# Point mutations in a minibinder against an NTF2 fold immunity protein

The starting design is a 78-residue helical minibinder, and its target is an NTF2 fold immunity protein domain-containing protein. All structures and binding effects described here are computed rather than measured.

Target sequence: MEQEEQDIILMCIDFAQKADELENKGFHDRSYQENGFVEDFNTLFDQYAYGKQNRTLSGLNFQQPPRYASINSSSSKNIEQLSKARYQVTFLTEPKWQSIRFLVDKKAGAWKITRFETYLGIANHGKDVGEEIWRKHKL

Starting design: NKLEEYLAQLFEEVEVIIADLPKETQKEIKRKARERVYKKLKEKGIDTNAKELVYNTKWIIDDLMAEEMHELIAEARQ

Computed backbone of the complex, before any changes:
Amino acid sequence: MEQEEQDIILMCIDFAQKADELENKGFHDRSYQENGFVEDFNTLFDQYAYGKQNRTLSGLNFQQPPRYASINSSSSKNIEQLSKARYQVTFLTEPKWQSIRFLVDKKAGAWKITRFETYLGIANHGKDVGEEIWRKHKL
Amino acid sequence: NKLEEYLAQLFEEVEVIIADLPKETQKEIKRKARERVYKKLKEKGIDTNAKELVYNTKWIIDDLMAEEMHELIAEARQ
Repeated sequence: MEQEEQDIILMCIDFAQKADELENKGFHDRSYQENGFVEDFNTLFDQYAYGKQNRTLSGLNFQQPPRYASINSSSSKNIEQLSKARYQVTFLTEPKWQSIRFLVDKKAGAWKITRFETYLGIANHGKDVGEEIWRKHKL
Repeated sequence: NKLEEYLAQLFEEVEVIIADLPKETQKEIKRKARERVYKKLKEKGIDTNAKELVYNTKWIIDDLMAEEMHELIAEARQ
């Protein structure tokens, strides 16, 4: 595995674990949900991701397990380069329905996460029979 | 309502996954999945009539839908 691919995988794992730490803290501390979480998450996002972030406290729903609980260094994973400027990093689960993949883009010399996607299933009808269906999400 | 728009999009995306099943079975799967997702969202204290879907709500809906759909599909294909 090339060094760049290893670095990108580790970046995705690091982001996922740090995001989950913030969500866990918010779940266990209502004061933090109201004071600090949004700032900390936006700071984390700026370090690891591209895109606009302007989260508010209204309607925040902290859940257990946190969003990326299945992602760690021991996770089953795959990386694929989709273009010169885009990697796809997939973290596989059993059952597969909890699998998450990240789209990682290069802009101005830096690789950062642009979005994640969640697995929905396999197409069983039409011209796309056998193709995986993944749903796109903003971080 | 944003939740209804989000669920409608999800059901459009899963149609190709269940299209091989009888149409009445497809309707029943969608009906049951919708009911179970709404019930679980309410149990978690999530406002199902909220004007906006915030931070965690979309992935929570995805998680719940994936679980309920796959369980219902597996039952239908036994």

The binder meets the target mainly through its first and third helices. On helix 1, Tyr6, Leu10 and Glu13 gather around target Arg135, while Val16 and Ile17 lie against the stretch from target Leu120 to His125 and nearby Ile133.

The loop before helix 3 places binder Val54 against target Ser58. In the helix itself, Asn56 and Thr57 hydrogen-bond to target Asn61, and Trp59 rests on target Gln63 and Arg67. Further along, binder Asp62 pairs with target Arg135 and His137, and binder Ala66 and His70 lie against target Trp97.

Each variant is made from the best design so far, called the baseline, and compared with it.

1. V54E ranks better than the starting design. In the binder's loop, Val54 rests on target Ser58, whereas glutamate only grazes Ser58, Leu60 and Asn61. A polar side chain may suit this largely polar target loop, though such light contacts do not settle the cause. Elsewhere, binder Leu10 gains contact with target Leu120, while binder Tyr6 stops packing against target Arg135. V54E is carried forward in the new baseline.

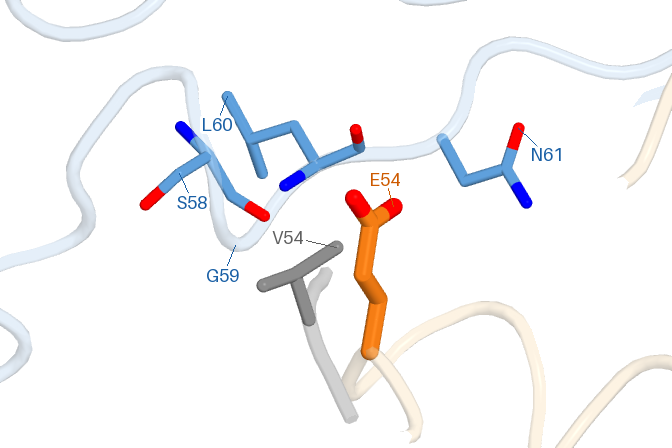
V54E beside target Ser58, Gly59, Leu60 and Asn61, with the old side chain in gray, the new one in orange and target residues in blue. The close-ups each come from a single predicted structure, whose polar contacts are dashed; only those that persist from model to model count as bonds in the text.

2. With I17V, predicted affinity decreases. Ile17, on binder helix 1, fits against target Leu120, Gly121 and Ile133. Valine keeps the backbone hydrogen bond to target Asn124 and the contact with Gly121, but no longer reaches Leu120 or Ile133. The extra carbon of isoleucine probably helps cover this hydrophobic patch, and the baseline keeps it.

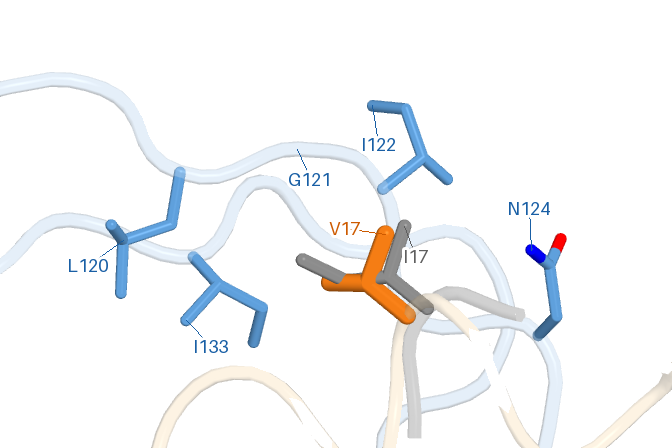
I17V with target Leu120, Gly121, Asn124 and Ile133.

3. E67K leaves computed binding about the same. On binder helix 3, glutamate and lysine both lie against target Trp97. Either can offer an aliphatic stretch to the indole ring, which may be why the charge reversal is tolerated in this baseline. The mutation is not kept.

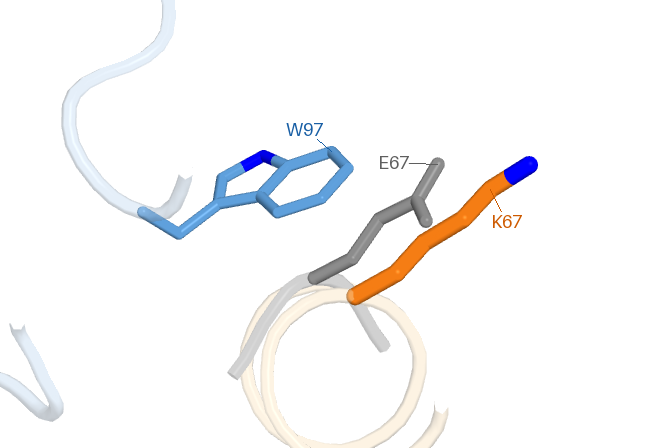
E67K next to target Trp97.

4. The predicted effect of Y55Q is roughly neutral. At the start of binder helix 3, Tyr55 contacts target Arg55, Lys138 and Leu139 and hydrogen-bonds to the backbone of the latter two. Glutamine hydrogen-bonds to target Asn54 instead. Meanwhile, binder Glu54 gains a salt bridge with target Arg55, and binder Trp59 reaches target Leu139, so new interactions may offset those lost. Tyr55 stays in the baseline.

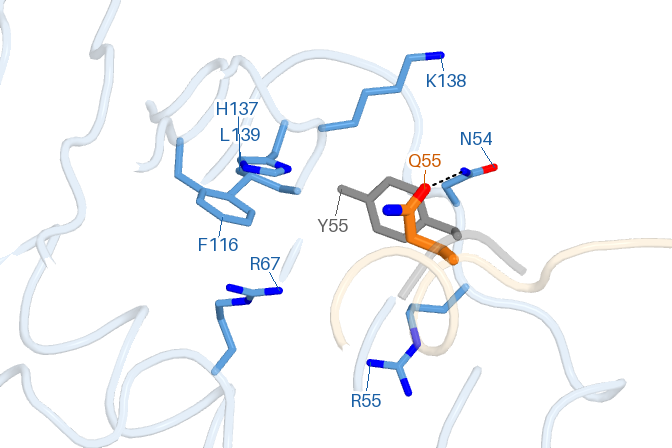
Y55Q among target Asn54, Arg55, Lys138 and Leu139.

5. H70Y ranks far worse. In the baseline, His70 on binder helix 3 sits against target Trp97. The variant cannot be placed reliably on the target, so its contacts are unknown. The longer tyrosine may fit poorly where the compact imidazole sits, and the mutation is dropped.

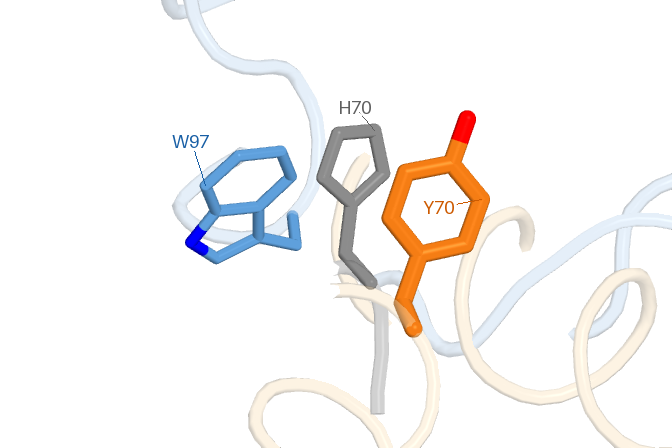
H70Y laid onto the earlier design's pose, beside target Trp97.

6. Computed binding goes down sharply with I17A. No dependable model of this complex emerges, but a methyl group is unlikely to span target Leu120, Gly121 and Ile133 as isoleucine does. Together with I17V, this suggests that the cost grows as the hydrophobic side chain is trimmed. Binder Ile17 is retained.

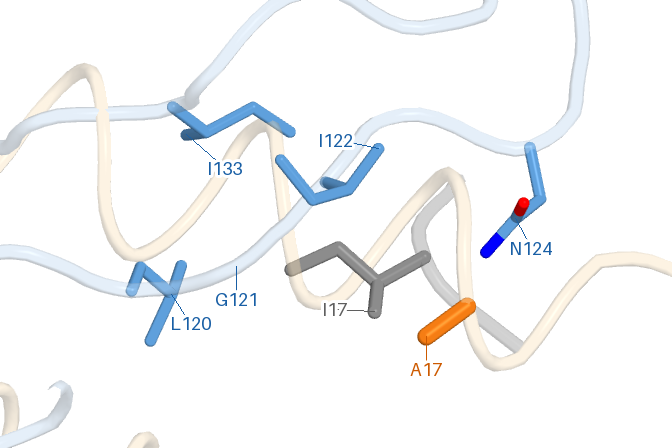
I17A laid onto the earlier design's pose, with target Leu120, Gly121, Asn124 and Ile133.

7. N56W has a negative predicted effect. Asn56, near the start of binder helix 3, hydrogen-bonds to target Arg67 in the baseline. Tryptophan trades that bond for packing against target Leu60 and Asn61. The binder also shifts, and its Thr57 loses the hydrogen bond to target Asn61. The large ring apparently disturbs more polar bonding than its packing repays, so the baseline stands.

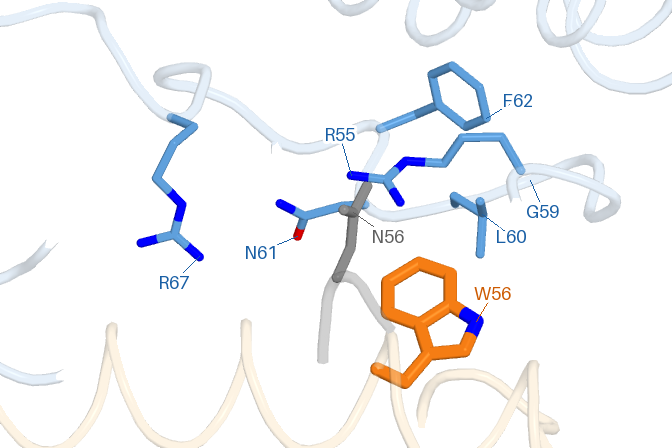
N56W with target Leu60, Asn61 and Arg67.

8. For N56Y, predicted affinity decreases greatly. The variant's position on the target is too uncertain to show what replaces the hydrogen bond to target Arg67. As with tryptophan, a plausible reading is that an aromatic ring cannot reproduce the bonding geometry of a small amide. The binder keeps Asn56.

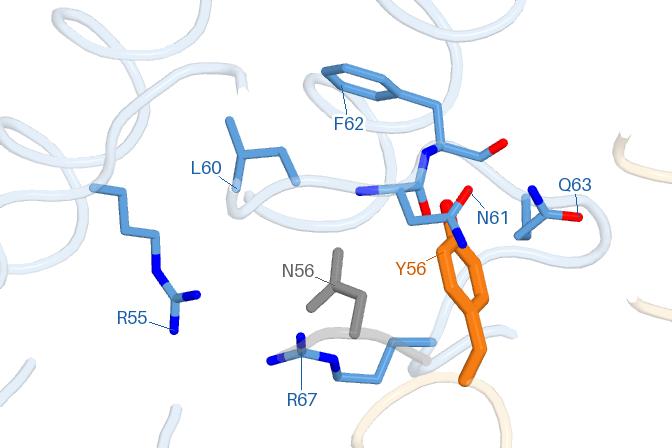
N56Y laid onto the earlier design's pose, near target Leu60, Asn61, Gln63 and Arg67.

9. V16S ranks worse. Val16, on binder helix 1, touches target Ala123 and makes a backbone-to-backbone hydrogen bond with target Asn124. Serine keeps that bond and adds a similar one to target His125, but loses the Ala123 contact. The added bond seems not to make up for the lost nonpolar packing, and valine remains.

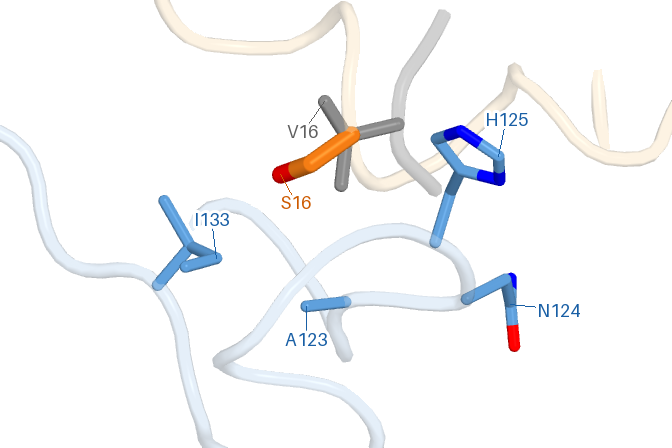
V16S beside target Ala123, Asn124, His125 and Ile133.

10. With D63Q, computed binding goes up. Asp63, on binder helix 3, only brushes target Trp97, and glutamine makes similarly faint contact with target Trp97, Gln98 and Thr118. These contacts do not explain the gain. Glutamine favors helices more than aspartate does and removes a charge from the edge of the interface, either of which could help. The baseline becomes V54E/D63Q.

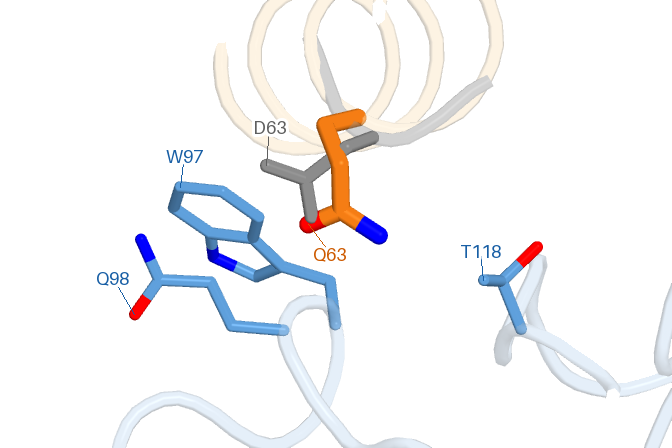
D63Q with target Trp97, Gln98 and Thr118.

11. The predicted effect of W59R is strongly negative. Trp59, on binder helix 3, lies against target Arg67 and Phe116, both natural partners for an aromatic ring. Arginine still touches Arg67, but loses Phe116 and brings its positive charge close to target Arg55 and Arg67. The binder moves, and its Asn56 loses the hydrogen bond to target Arg67. Repulsion and lost aromatic packing probably both contribute, and Trp59 is kept.

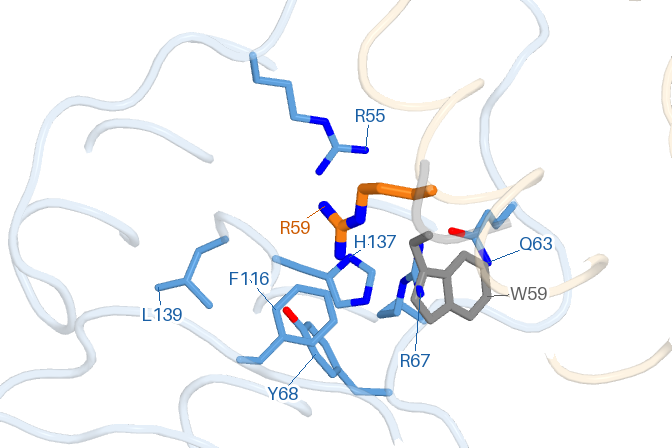
W59R among target Arg55, Gln63, Arg67 and Phe116.

12. N56K ranks far worse. In the current baseline, binder Asn56 hydrogen-bonds to target Glu23, Arg67 and the backbone of Asn61. Lysine merely rests against Asn61, and binder Thr57 loses its own bond to that residue. An amide can both donate and accept hydrogen bonds, while the lysine side chain only donates. All three substitutions here point to a need for asparagine's size and bonding pattern, so it stays.

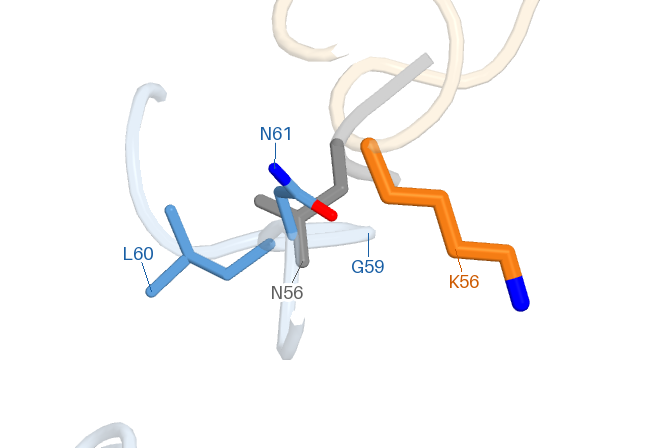
N56K with target Gly59, Leu60 and Asn61, the old binder laid onto the new pose.

13. Y55A brings a large decrease in predicted affinity. In this baseline, binder Tyr55 only skims target Phe41, Gly59, Leu60, Arg67 and Leu139, and alanine is just within reach of target Asn54 and Thr56. Those contacts alone do not account for so large an effect. Packing is also lost between binder Glu13 and target Arg135, and between binder Ile60 and target Gln63. Since glutamine is tolerated in the earlier baseline, the position may need length and hydrogen-bonding ability more than a ring. The mutation is discarded.

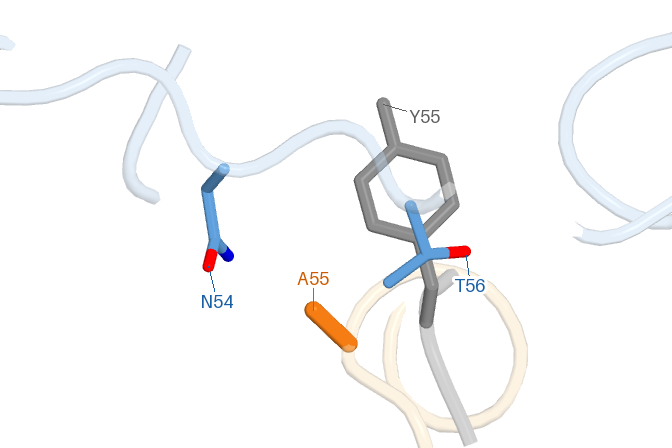
Y55A near target Asn54 and Thr56, the old binder laid onto the new pose.

14. When E67K is made in the V54E/D63Q baseline, computed binding goes down steeply. Binder Glu67 lies against target Trp97, but this time the lysine variant yields no trustworthy complex. It differs from variant 3 only by D63Q, one helical turn away. Perhaps this face of the helix can spare one acidic residue but not both, although no contacts confirm that. Glu67 stays, and the comparison shows that a neutral result need not transfer between backgrounds.

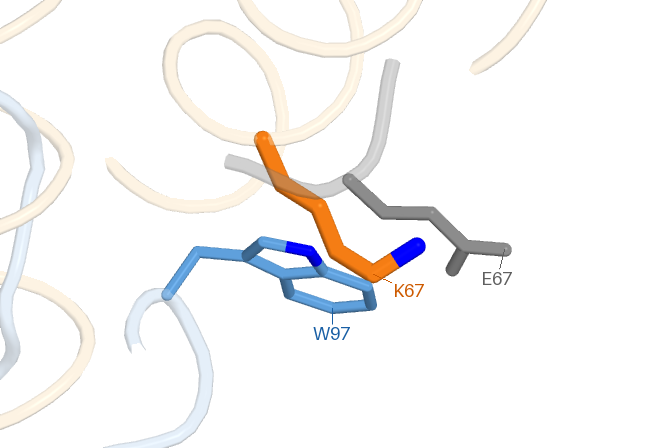
E67K laid onto the earlier design's pose, next to target Trp97.

15. V14I has a large negative predicted effect. Val14, on binder helix 1, makes only marginal contact with target Leu120. The isoleucine variant has no reliable placement, so contacts cannot explain why one added carbon matters so much. The baseline is unchanged.

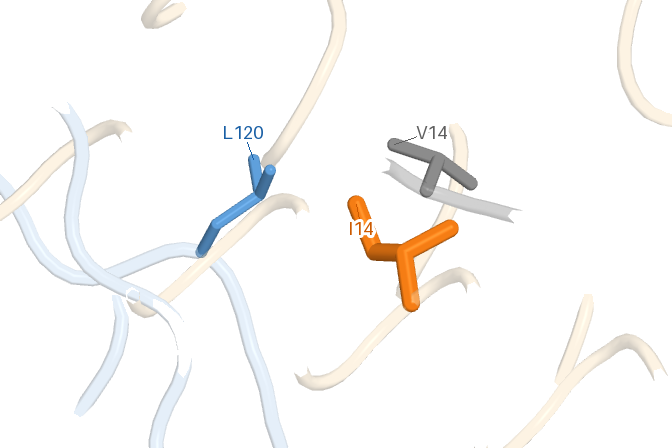
V14I laid onto the earlier design's pose, near target Leu120.

16. With V14Y, predicted affinity increases greatly. Tyrosine packs against target Leu120, which valine scarcely reaches. Binder Trp59 also gains contact with target Thr118, and binder His70 forms a hydrogen bond to the backbone of Leu120, while binder Leu10 gives up its contact with that leucine. Given V14I, added bulk alone seems insufficient. The reach and flat ring of tyrosine may be what matters, along with its lack of the β-branching shared by valine and isoleucine. V14Y joins the baseline.

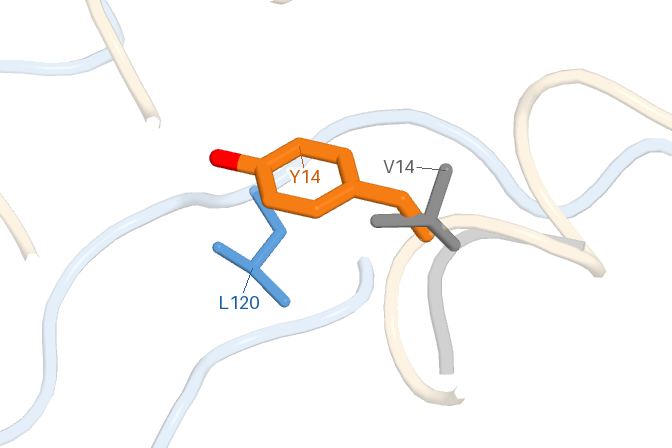
V14Y beside target Leu120.

17. H70D ranks far worse. Binder His70 now both touches target Trp97 and hydrogen-bonds to the backbone of target Leu120. Aspartate keeps a Trp97 contact but loses the bond, and at the start of the helix binder Tyr55 loses its packing against target Leu139. A short carboxylate cannot donate a hydrogen bond as imidazole can. With H70Y, this suggests that both the size and the chemistry of histidine matter, and it is retained.

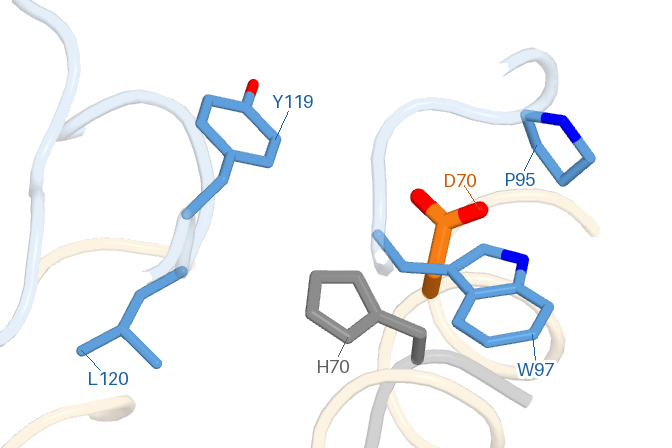
H70D with target Pro95, Trp97, Tyr119 and Leu120.

The best design overall is V14Y/V54E/D63Q. It ranks far better than the starting design, and its interface is predicted with confidence.

Final design: NKLEEYLAQLFEEYEVIIADLPKETQKEIKRKARERVYKKLKEKGIDTNAKELEYNTKWIIDQLMAEEMHELIAEARQ

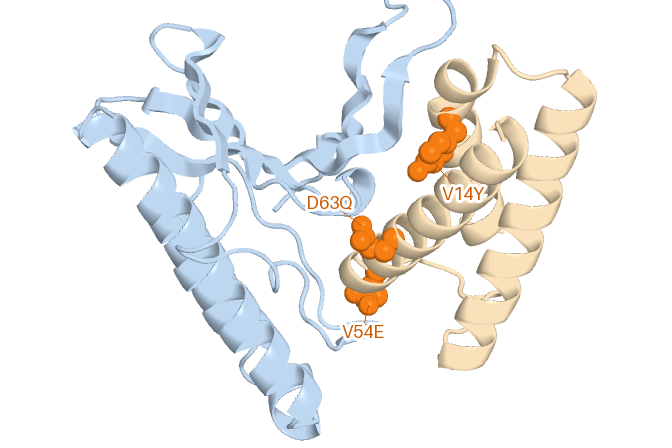
The whole final complex, with the target in pale blue, the binder in pale orange and the side chains of V14Y/V54E/D63Q as orange spheres.

Against this target, the predictions favor a helix 1 that covers the hydrophobic patch around target Leu120 and Ile133. That means tyrosine at binder position 14, the full length of isoleucine at 17, and nonpolar valine over serine at 16. Binder Glu13 and Asp62 form salt bridges with target Arg135 in both the starting and final models, although no variant tests them.

Along helix 3, they favor asparagine at 56 for hydrogen bonds to target Glu23, Asn61 and Arg67, tryptophan at 59 against target Arg67 and Phe116, and histidine at 70 for target Trp97 and the backbone of Leu120. Binder position 55 appears to need a sizeable side chain that can hydrogen-bond. At the margins, glutamate is preferred to valine at 54, and glutamine to aspartate at 63.

The predictions disfavor shorter side chains at binder position 17, isoleucine at 14, alanine at 55, aromatic rings or lysine at 56, and tyrosine or aspartate at 70. They also argue against a positive charge at 59, next to the target's arginines, and against lysine at 67 once position 63 is glutamine.